Scientist: The target is a DNA/RNA non-specific endonuclease from Pseudomonadota.

Its sequence is: MNDLGKGTATNPSSRLEAQAMANCRKVHAGHFLAKNLGGSGGVGHVFPQTPGINMGRYRAFEMHIAKEIDDHGSGKVDILFNYPNANSKMPNAIFYTYEVGGKRVTQRFENPNPCNKT

The starting minibinder is: QELIPMKLIDVDEILGGKVRRQIIRYRNARGRVVEAHVLITPIPDDPDDDNDPVPIRIFVEFRVL

Here is the predicted structure of the unmutated complex.
Amino acid sequence: MNDLGKGTATNPSSRLEAQAMANCRKVHAGHFLAKNLGGSGGVGHVFPQTPGINMGRYRAFEMHIAKEIDDHGSGKVDILFNYPNANSKMPNAIFYTYEVGGKRVTQRFENPNPCNKT
Amino acid sequence: QELIPMKLIDVDEILGGKVRRQIIRYRNARGRVVEAHVLITPIPDDPDDDNDPVPIRIFVEFRVL
Repeated sequence: MNDLGKGTATNPSSRLEAQAMANCRKVHAGHFLAKNLGGSGGVGHVFPQTPGINMGRYRAFEMHIAKEIDDHGSGKVDILFNYPNANSKMPNAIFYTYEVGGKRVTQRFENPNPCNKT
Repeated sequence: QELIPMKLIDVDEILGGKVRRQIIRYRNARGRVVEAHVLITPIPDDPDDDNDPVPIRIFVEFRVL
């Protein structure tokens, strides 16, 4: 089968899309489904992701999940992107669950808009 | 860099109530082929309350082939 898809990196267009969704030039383009789990980084595949320490912990969790699935041969993820109301295009929190080998783990990641007043 | 014509998520469509199903096959870091069955759905709490959270859920089942 020679037509396998691959995960892809974000690109300038999807980074601009994320900034427009958040109305904020400080956000990063986060993959809705991680690149290492087969997700695209193109337009329509990204969400506005707050920069900083949360992003590092988020990426580490995704890398761990990919390893667990490879080691066990199968697994599930259940990612809930919480939007504070119907008019928001930036989730304020992500609840990221994986289930591999009978083990189920959930982590919460805060995703504040860095352009909001503090 | 390869442009893939299939979008995984159209945020405006999902926040508008659309459900999307997709099958992806990809090669993981160790070179193994993985098949992923993706379900993307909104989960509205109360359609009559504009201030309710409107979650987008991505559920994926992976199988290493």

Colleague: All structures and outcomes here are computed rather than measured, so real binding may differ.

Scientist: Does p.Phe62Leu in the binder strengthen or weaken the complex?

Colleague: Neither, by prediction, so the starting sequence remains the working design. In the binder's third strand, Phe62 lies against target Leu37, Ile69, Gly75 and Val77. Leucine still reaches Ile69 and Val77 and keeps the backbone hydrogen bond to Gly75, which suggests a smaller hydrophobic side chain is enough.

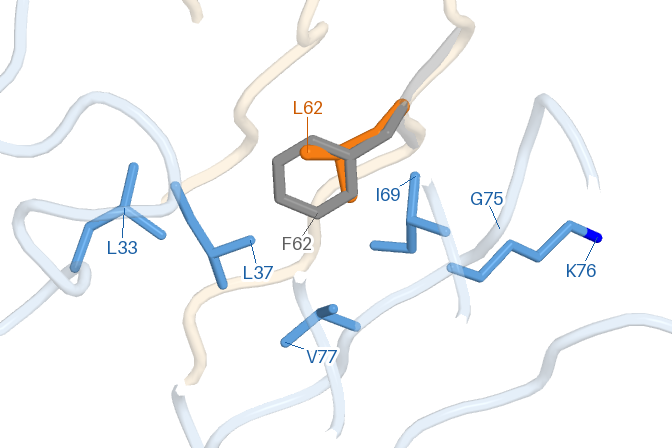
Binder p.Phe62Leu near target Leu37, Ile69 and Val77, with the old side chain gray, the new one orange and target residues blue. These views use one predicted model apiece and draw its polar contacts as dashes; a bond that most other predictions lack is treated as absent in the text.

Scientist: Would the p.Arg30Glu variant outcompete the working design?

Colleague: Plausibly not; they are predicted to be evenly matched. The binder's loop arginine forms a salt bridge with target Asp70, whereas glutamate puts a like charge beside it. That bridge seems dispensable, though arginine stays.

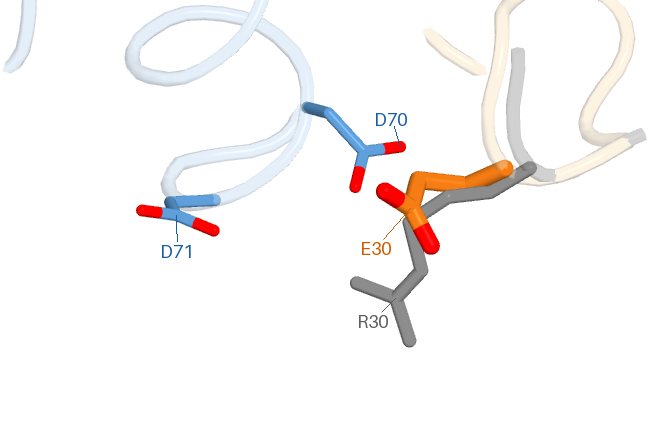
Binder p.Arg30Glu beside target Asp70 and Asp71.

Scientist: Does p.Val60Asn improve binding?

Colleague: No, it makes predicted binding worse. This third-strand valine rests against target Val77. Asparagine preserves the backbone pairing and adds a hydrogen bond to that residue's backbone, but loses the packing. The new bond probably cannot repay the cost of putting a polar amide in hydrophobic surroundings.

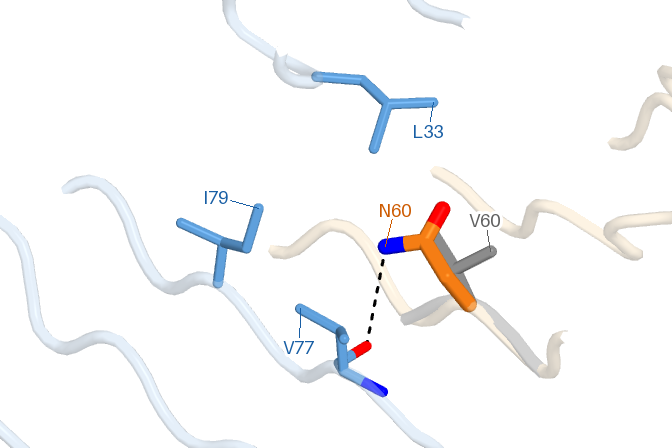
Binder p.Val60Asn near target Leu33, Val77 and Ile79.

Scientist: Where does p.Asn51Ile land relative to the working design?

Colleague: On par in the predictions, so it is set aside. The loop asparagine only grazes target Pro84 and Asn85, and isoleucine finds no lasting contact, leaving little to lose or gain.

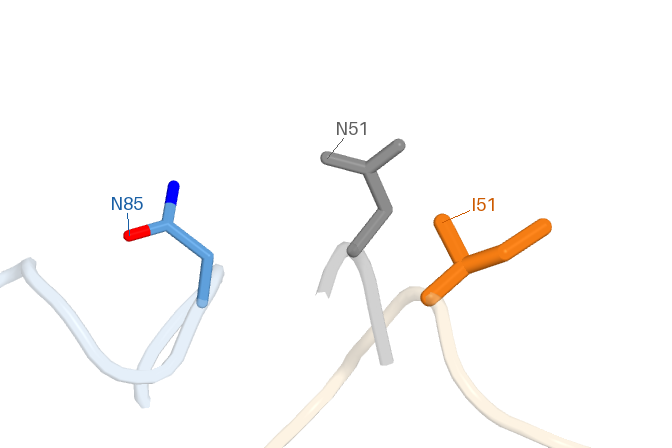
Binder p.Asn51Ile near target Asn85.

Scientist: Does p.Thr41Glu strengthen or weaken the complex?

Colleague: It is predicted to strengthen it, and joins the working design. Neither residue at this second-strand position steadily touches the target. Elsewhere, binder Lys7 gains a backbone hydrogen bond to target His45, and binder Leu8 meets target Gly44, but the contacts offer no direct explanation.

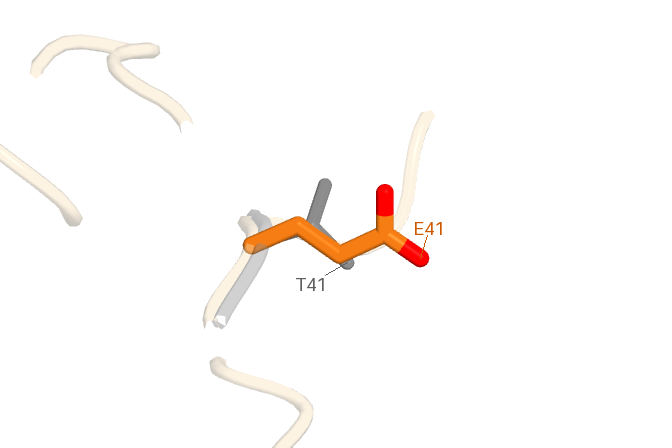
Binder p.Thr41Glu, with no target residue close enough to draw.

Scientist: Would p.Arg30Lys outcompete this new working design?

Colleague: Probably not; their modelled binding is similar, so arginine stays. Binder Arg30 now bridges to both target Asp70 and Asp71, while lysine pairs only with Asp71. Binder Arg32 also lets go of target Asp70, suggesting that these charge pairs add little overall.

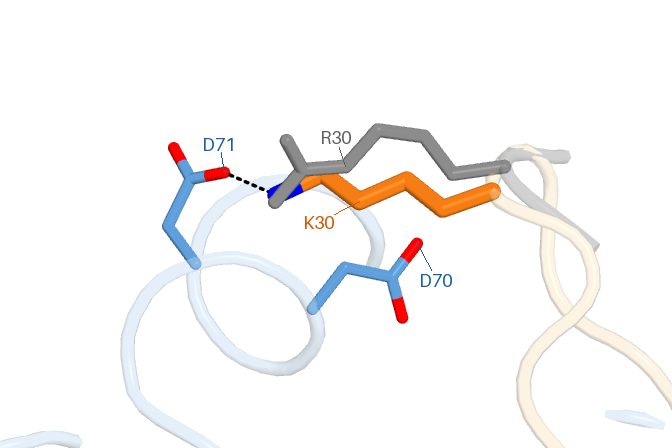
Binder p.Arg30Lys beside target Asp70 and Asp71.

Scientist: Does p.Pro5Met improve binding?

Colleague: No, it is expected to be roughly neutral. The loop proline just brushes target Lys6, and methionine has no steady partner. The recently gained contacts of binder Lys7 and Leu8 disappear, so they may matter little.

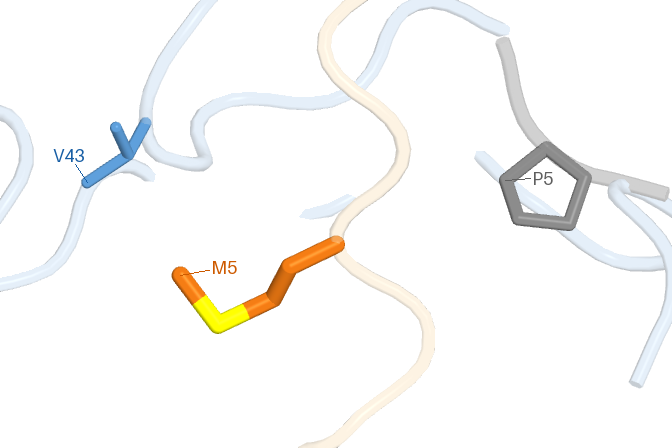
Binder p.Pro5Met near target Val43, with the old binder laid onto the new pose.

Scientist: Where does the p.Val11Ile design land?

Colleague: Level with the working design, as computed. In the binder's helix, valine touches target Phe32, while the larger isoleucine touches target Tyr83 instead. Exchanging one aromatic neighbour for another may be an even trade, although binder Ile9 also loses its backbone bond to target Gly44.

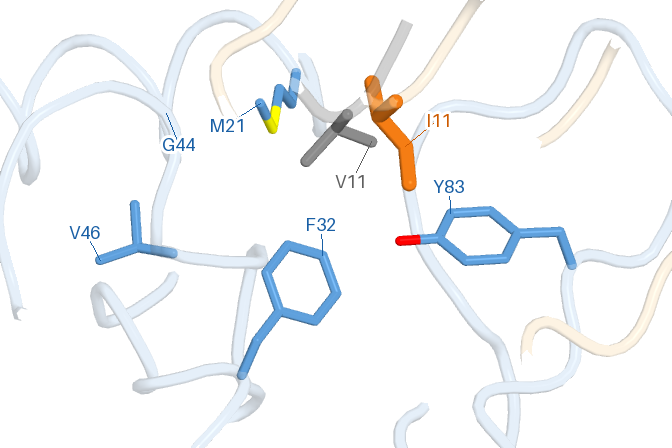
Binder p.Val11Ile near target Phe32, Gly44 and Tyr83.

Scientist: Does p.Ile58Leu make the complex stronger or weaker?

Colleague: Neither, in the predictions. Leucine retains this third-strand position's contacts with target Phe32 and Phe81 and its backbone bond to Ile79, and adds packing against target Leu33 and Ile79. The two isomers apparently fill this hydrophobic patch about equally well, so isoleucine stays.

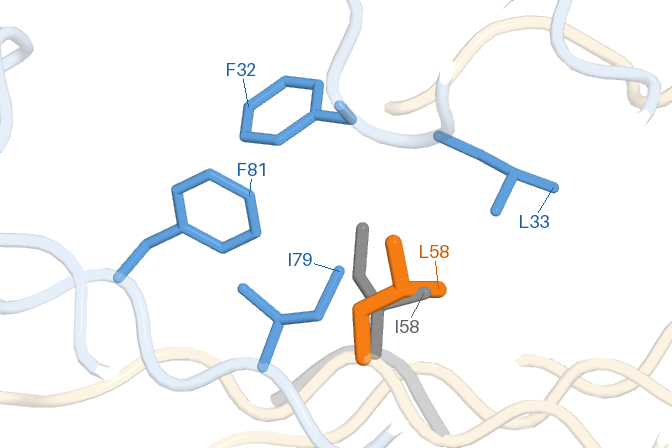
Binder p.Ile58Leu among target Phe32, Leu33, Ile79 and Phe81.

Scientist: Would the p.Asn28Tyr variant outcompete the working design?

Colleague: No, it is predicted to lose. Both side chains hydrogen-bond to target Asp70 from the binder's first strand, and tyrosine also presses against it. Meanwhile, binder Arg30 loses its salt bridge to that aspartate, and binder Arg32 its packing there. The bulky ring may crowd the site, since losing the bridge is tolerated in other designs.

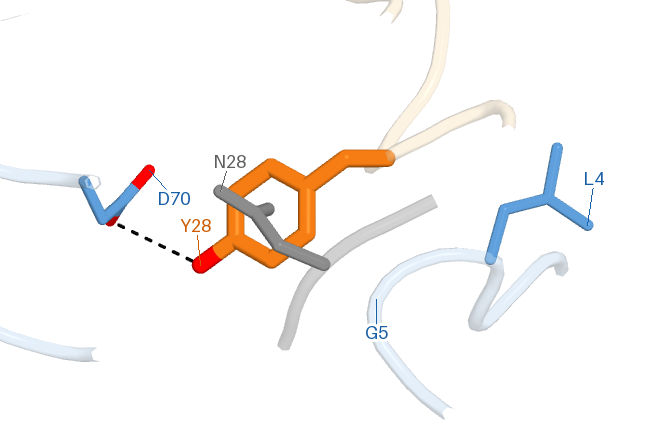
Binder p.Asn28Tyr near target Leu4, Gly5 and Asp70.

Scientist: Does p.Arg30Tyr improve binding?

Colleague: No, predicted binding is about the same. The loop gives up salt bridges to target Asp70 and Asp71, and the ring lies against target Lys67 and Asp70. A positive charge again looks optional here.

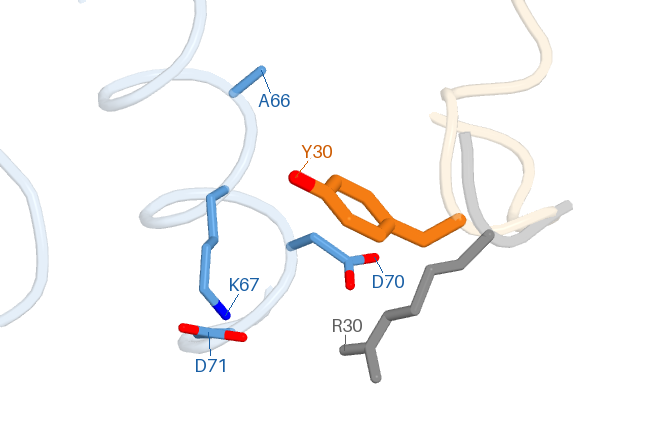
Binder p.Arg30Tyr near target Lys67, Asp70 and Asp71.

Scientist: Where does p.Tyr26Ser fall against the working design?

Colleague: On par, by prediction, so tyrosine stays. Its ring, on the first strand, covers target Leu37 and Gly38. Serine instead touches target Gly5 and hydrogen-bonds to the backbone of target Lys6, while binder Val34 and Phe62 pick up target Leu4. These contacts may compensate for the missing ring.

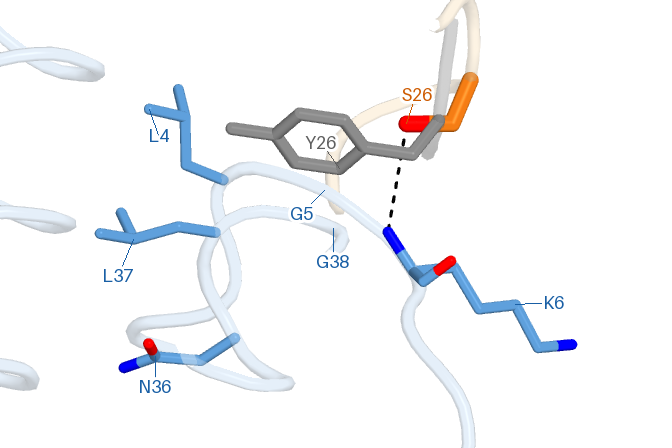
Binder p.Tyr26Ser near target Gly5, Lys6, Leu37 and Gly38.

Scientist: Does p.Phe62Arg strengthen or weaken the complex?

Colleague: It is predicted to weaken it greatly. Arginine still reaches target Leu37 and Ile69, even hydrogen-bonding to the Leu37 backbone, but loses the packing against target Gly75 and Val77. Since leucine is tolerated here, the likely problem is burying a charge in a hydrophobic patch.

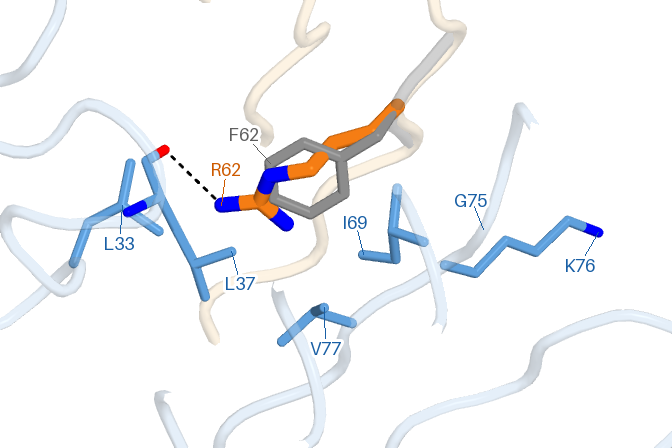
Binder p.Phe62Arg near target Leu37, Ile69, Gly75 and Val77.

Scientist: Would p.Arg30Glu, now alongside binder Glu41, outcompete the working design?

Colleague: Plausibly not; the predictions have them evenly matched. The salt bridges to target Asp70 and Asp71 go, and glutamate sits near the like-charged Asp71. Water around this loop may soften both attraction and repulsion.

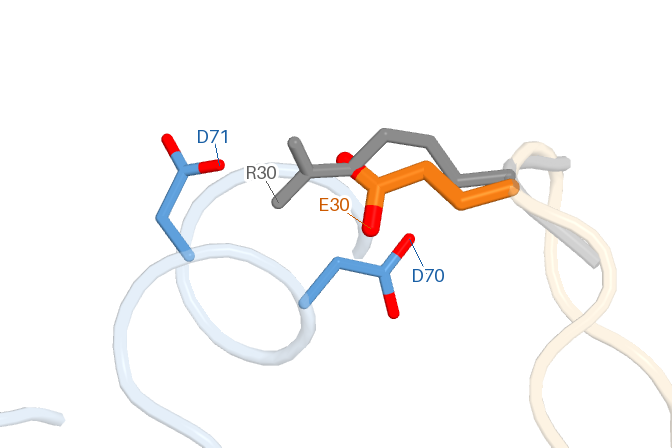
Binder p.Arg30Glu with target Asp70 and Asp71.

Scientist: Does p.Ile56Tyr improve binding?

Colleague: No, binding is expected to be worse. This third-strand isoleucine leans on target Tyr83 and pairs with the backbone of target Phe81. Tyrosine keeps both interactions, adding packing against target Phe32 and Phe81 and a hydrogen bond to Tyr83. Those gains don't explain the decline; perhaps the ring is too large to fit comfortably.

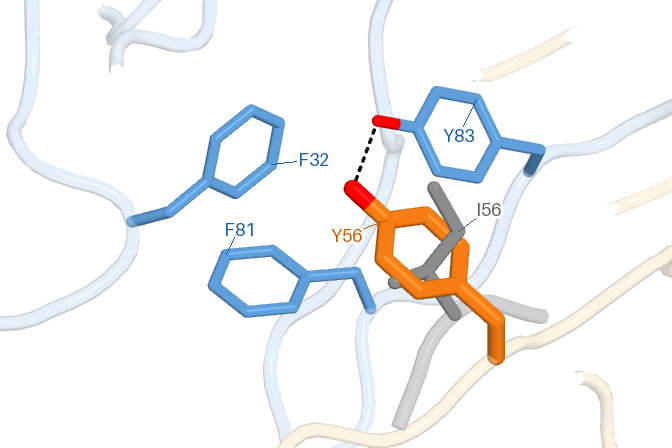
Binder p.Ile56Tyr among target Phe32, Phe81 and Tyr83.

Scientist: Where does p.Asp52Ala land relative to the working design?

Colleague: Above it in the predictions, so the substitution is carried forward. The loop aspartate has no steady partner, and alanine only skims target Pro84, Asn85 and Ala86. However, binder Asp50 gains a backbone hydrogen bond with target Ala86, and binder Val54 settles against the same residue. A small, uncharged side chain may let the loop approach more closely.

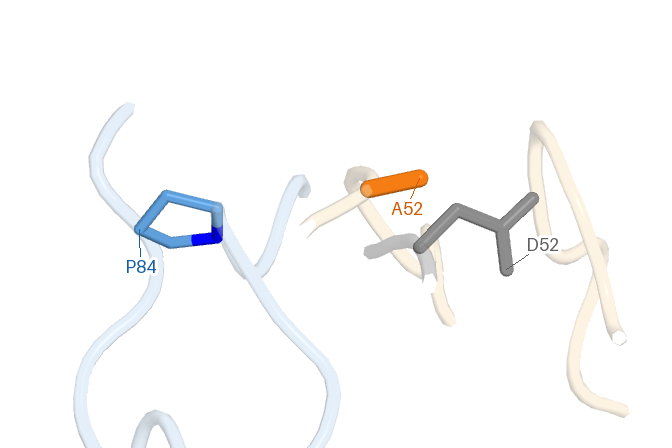
Binder p.Asp52Ala near target Pro84.

Scientist: Does p.Arg32Thr strengthen or weaken that complex?

Colleague: Neither, as modelled, so arginine stays. From the second strand, it engages target Asp70 through a salt bridge, packing and a hydrogen bond to the backbone. Threonine loses all of that, but binder Asn28 and Arg30 make new contacts with the aspartate, possibly compensating.

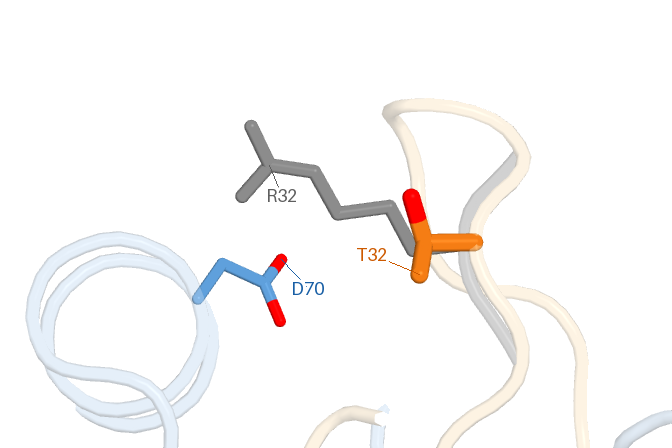
Binder p.Arg32Thr near target Asp70.

Scientist: Would the p.Leu8Pro variant outcompete the working design?

Colleague: Yes, the predictions suggest it would, and it becomes the working design. The loop leucine touches target His45, while proline lies against both Gly44 and His45. Binder Met6 also gains contact with target Leu33 and Gly39, and binder Leu3 with target Gly5. Proline restricts the backbone, which may hold this loop in a shape that fits the target.

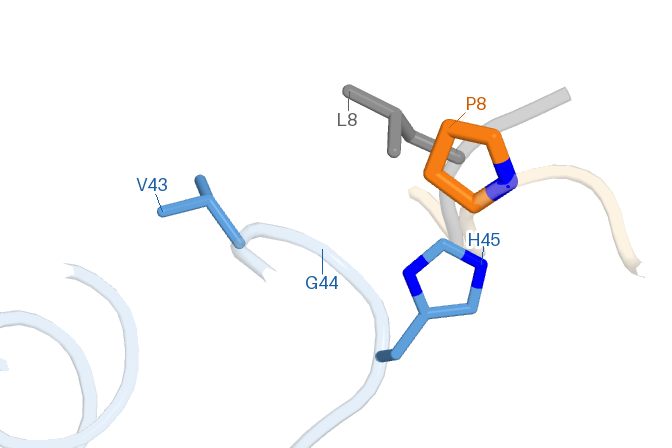
Binder p.Leu8Pro near target Val43, Gly44 and His45.

Scientist: Which design is best overall?

Colleague: The one combining p.Thr41Glu, p.Asp52Ala and p.Leu8Pro. It is predicted to bind far better than the start, with a confidently modelled interface.

Its sequence is: QELIPMKPIDVDEILGGKVRRQIIRYRNARGRVVEAHVLIEPIPDDPDDDNAPVPIRIFVEFRVL

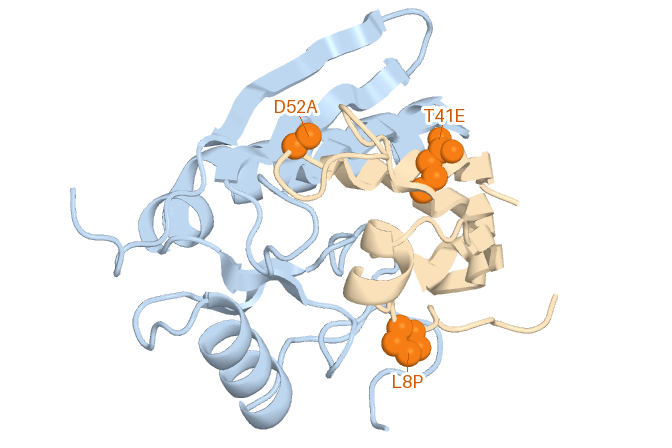
The final complex, with the target pale blue, the binder pale orange and the side chains from p.Leu8Pro, p.Thr41Glu and p.Asp52Ala as orange spheres.

Scientist: So what does this target want from a binder?

Colleague: The predictions favor a strand, binder Val54 to Val64, that pairs backbone to backbone with the target between Gly73 and Tyr83. Along it, they favor hydrophobic side chains of suitable size: isoleucine at 56, isoleucine or leucine at 58, valine at 60, and phenylalanine or leucine at 62. In the binder's loops, they prefer proline at 8, against target Gly44 and His45, and alanine at 52, near target Pro84. Glutamate at binder position 41 is favored too, for unclear reasons.

Binder positions 30 and 32, facing the acidic patch at target Asp70 and Asp71, can each do without a positive charge. The things to avoid in the binder are bulky tyrosine at 28 or 56, polar asparagine at 60 and, above all, charged arginine at 62.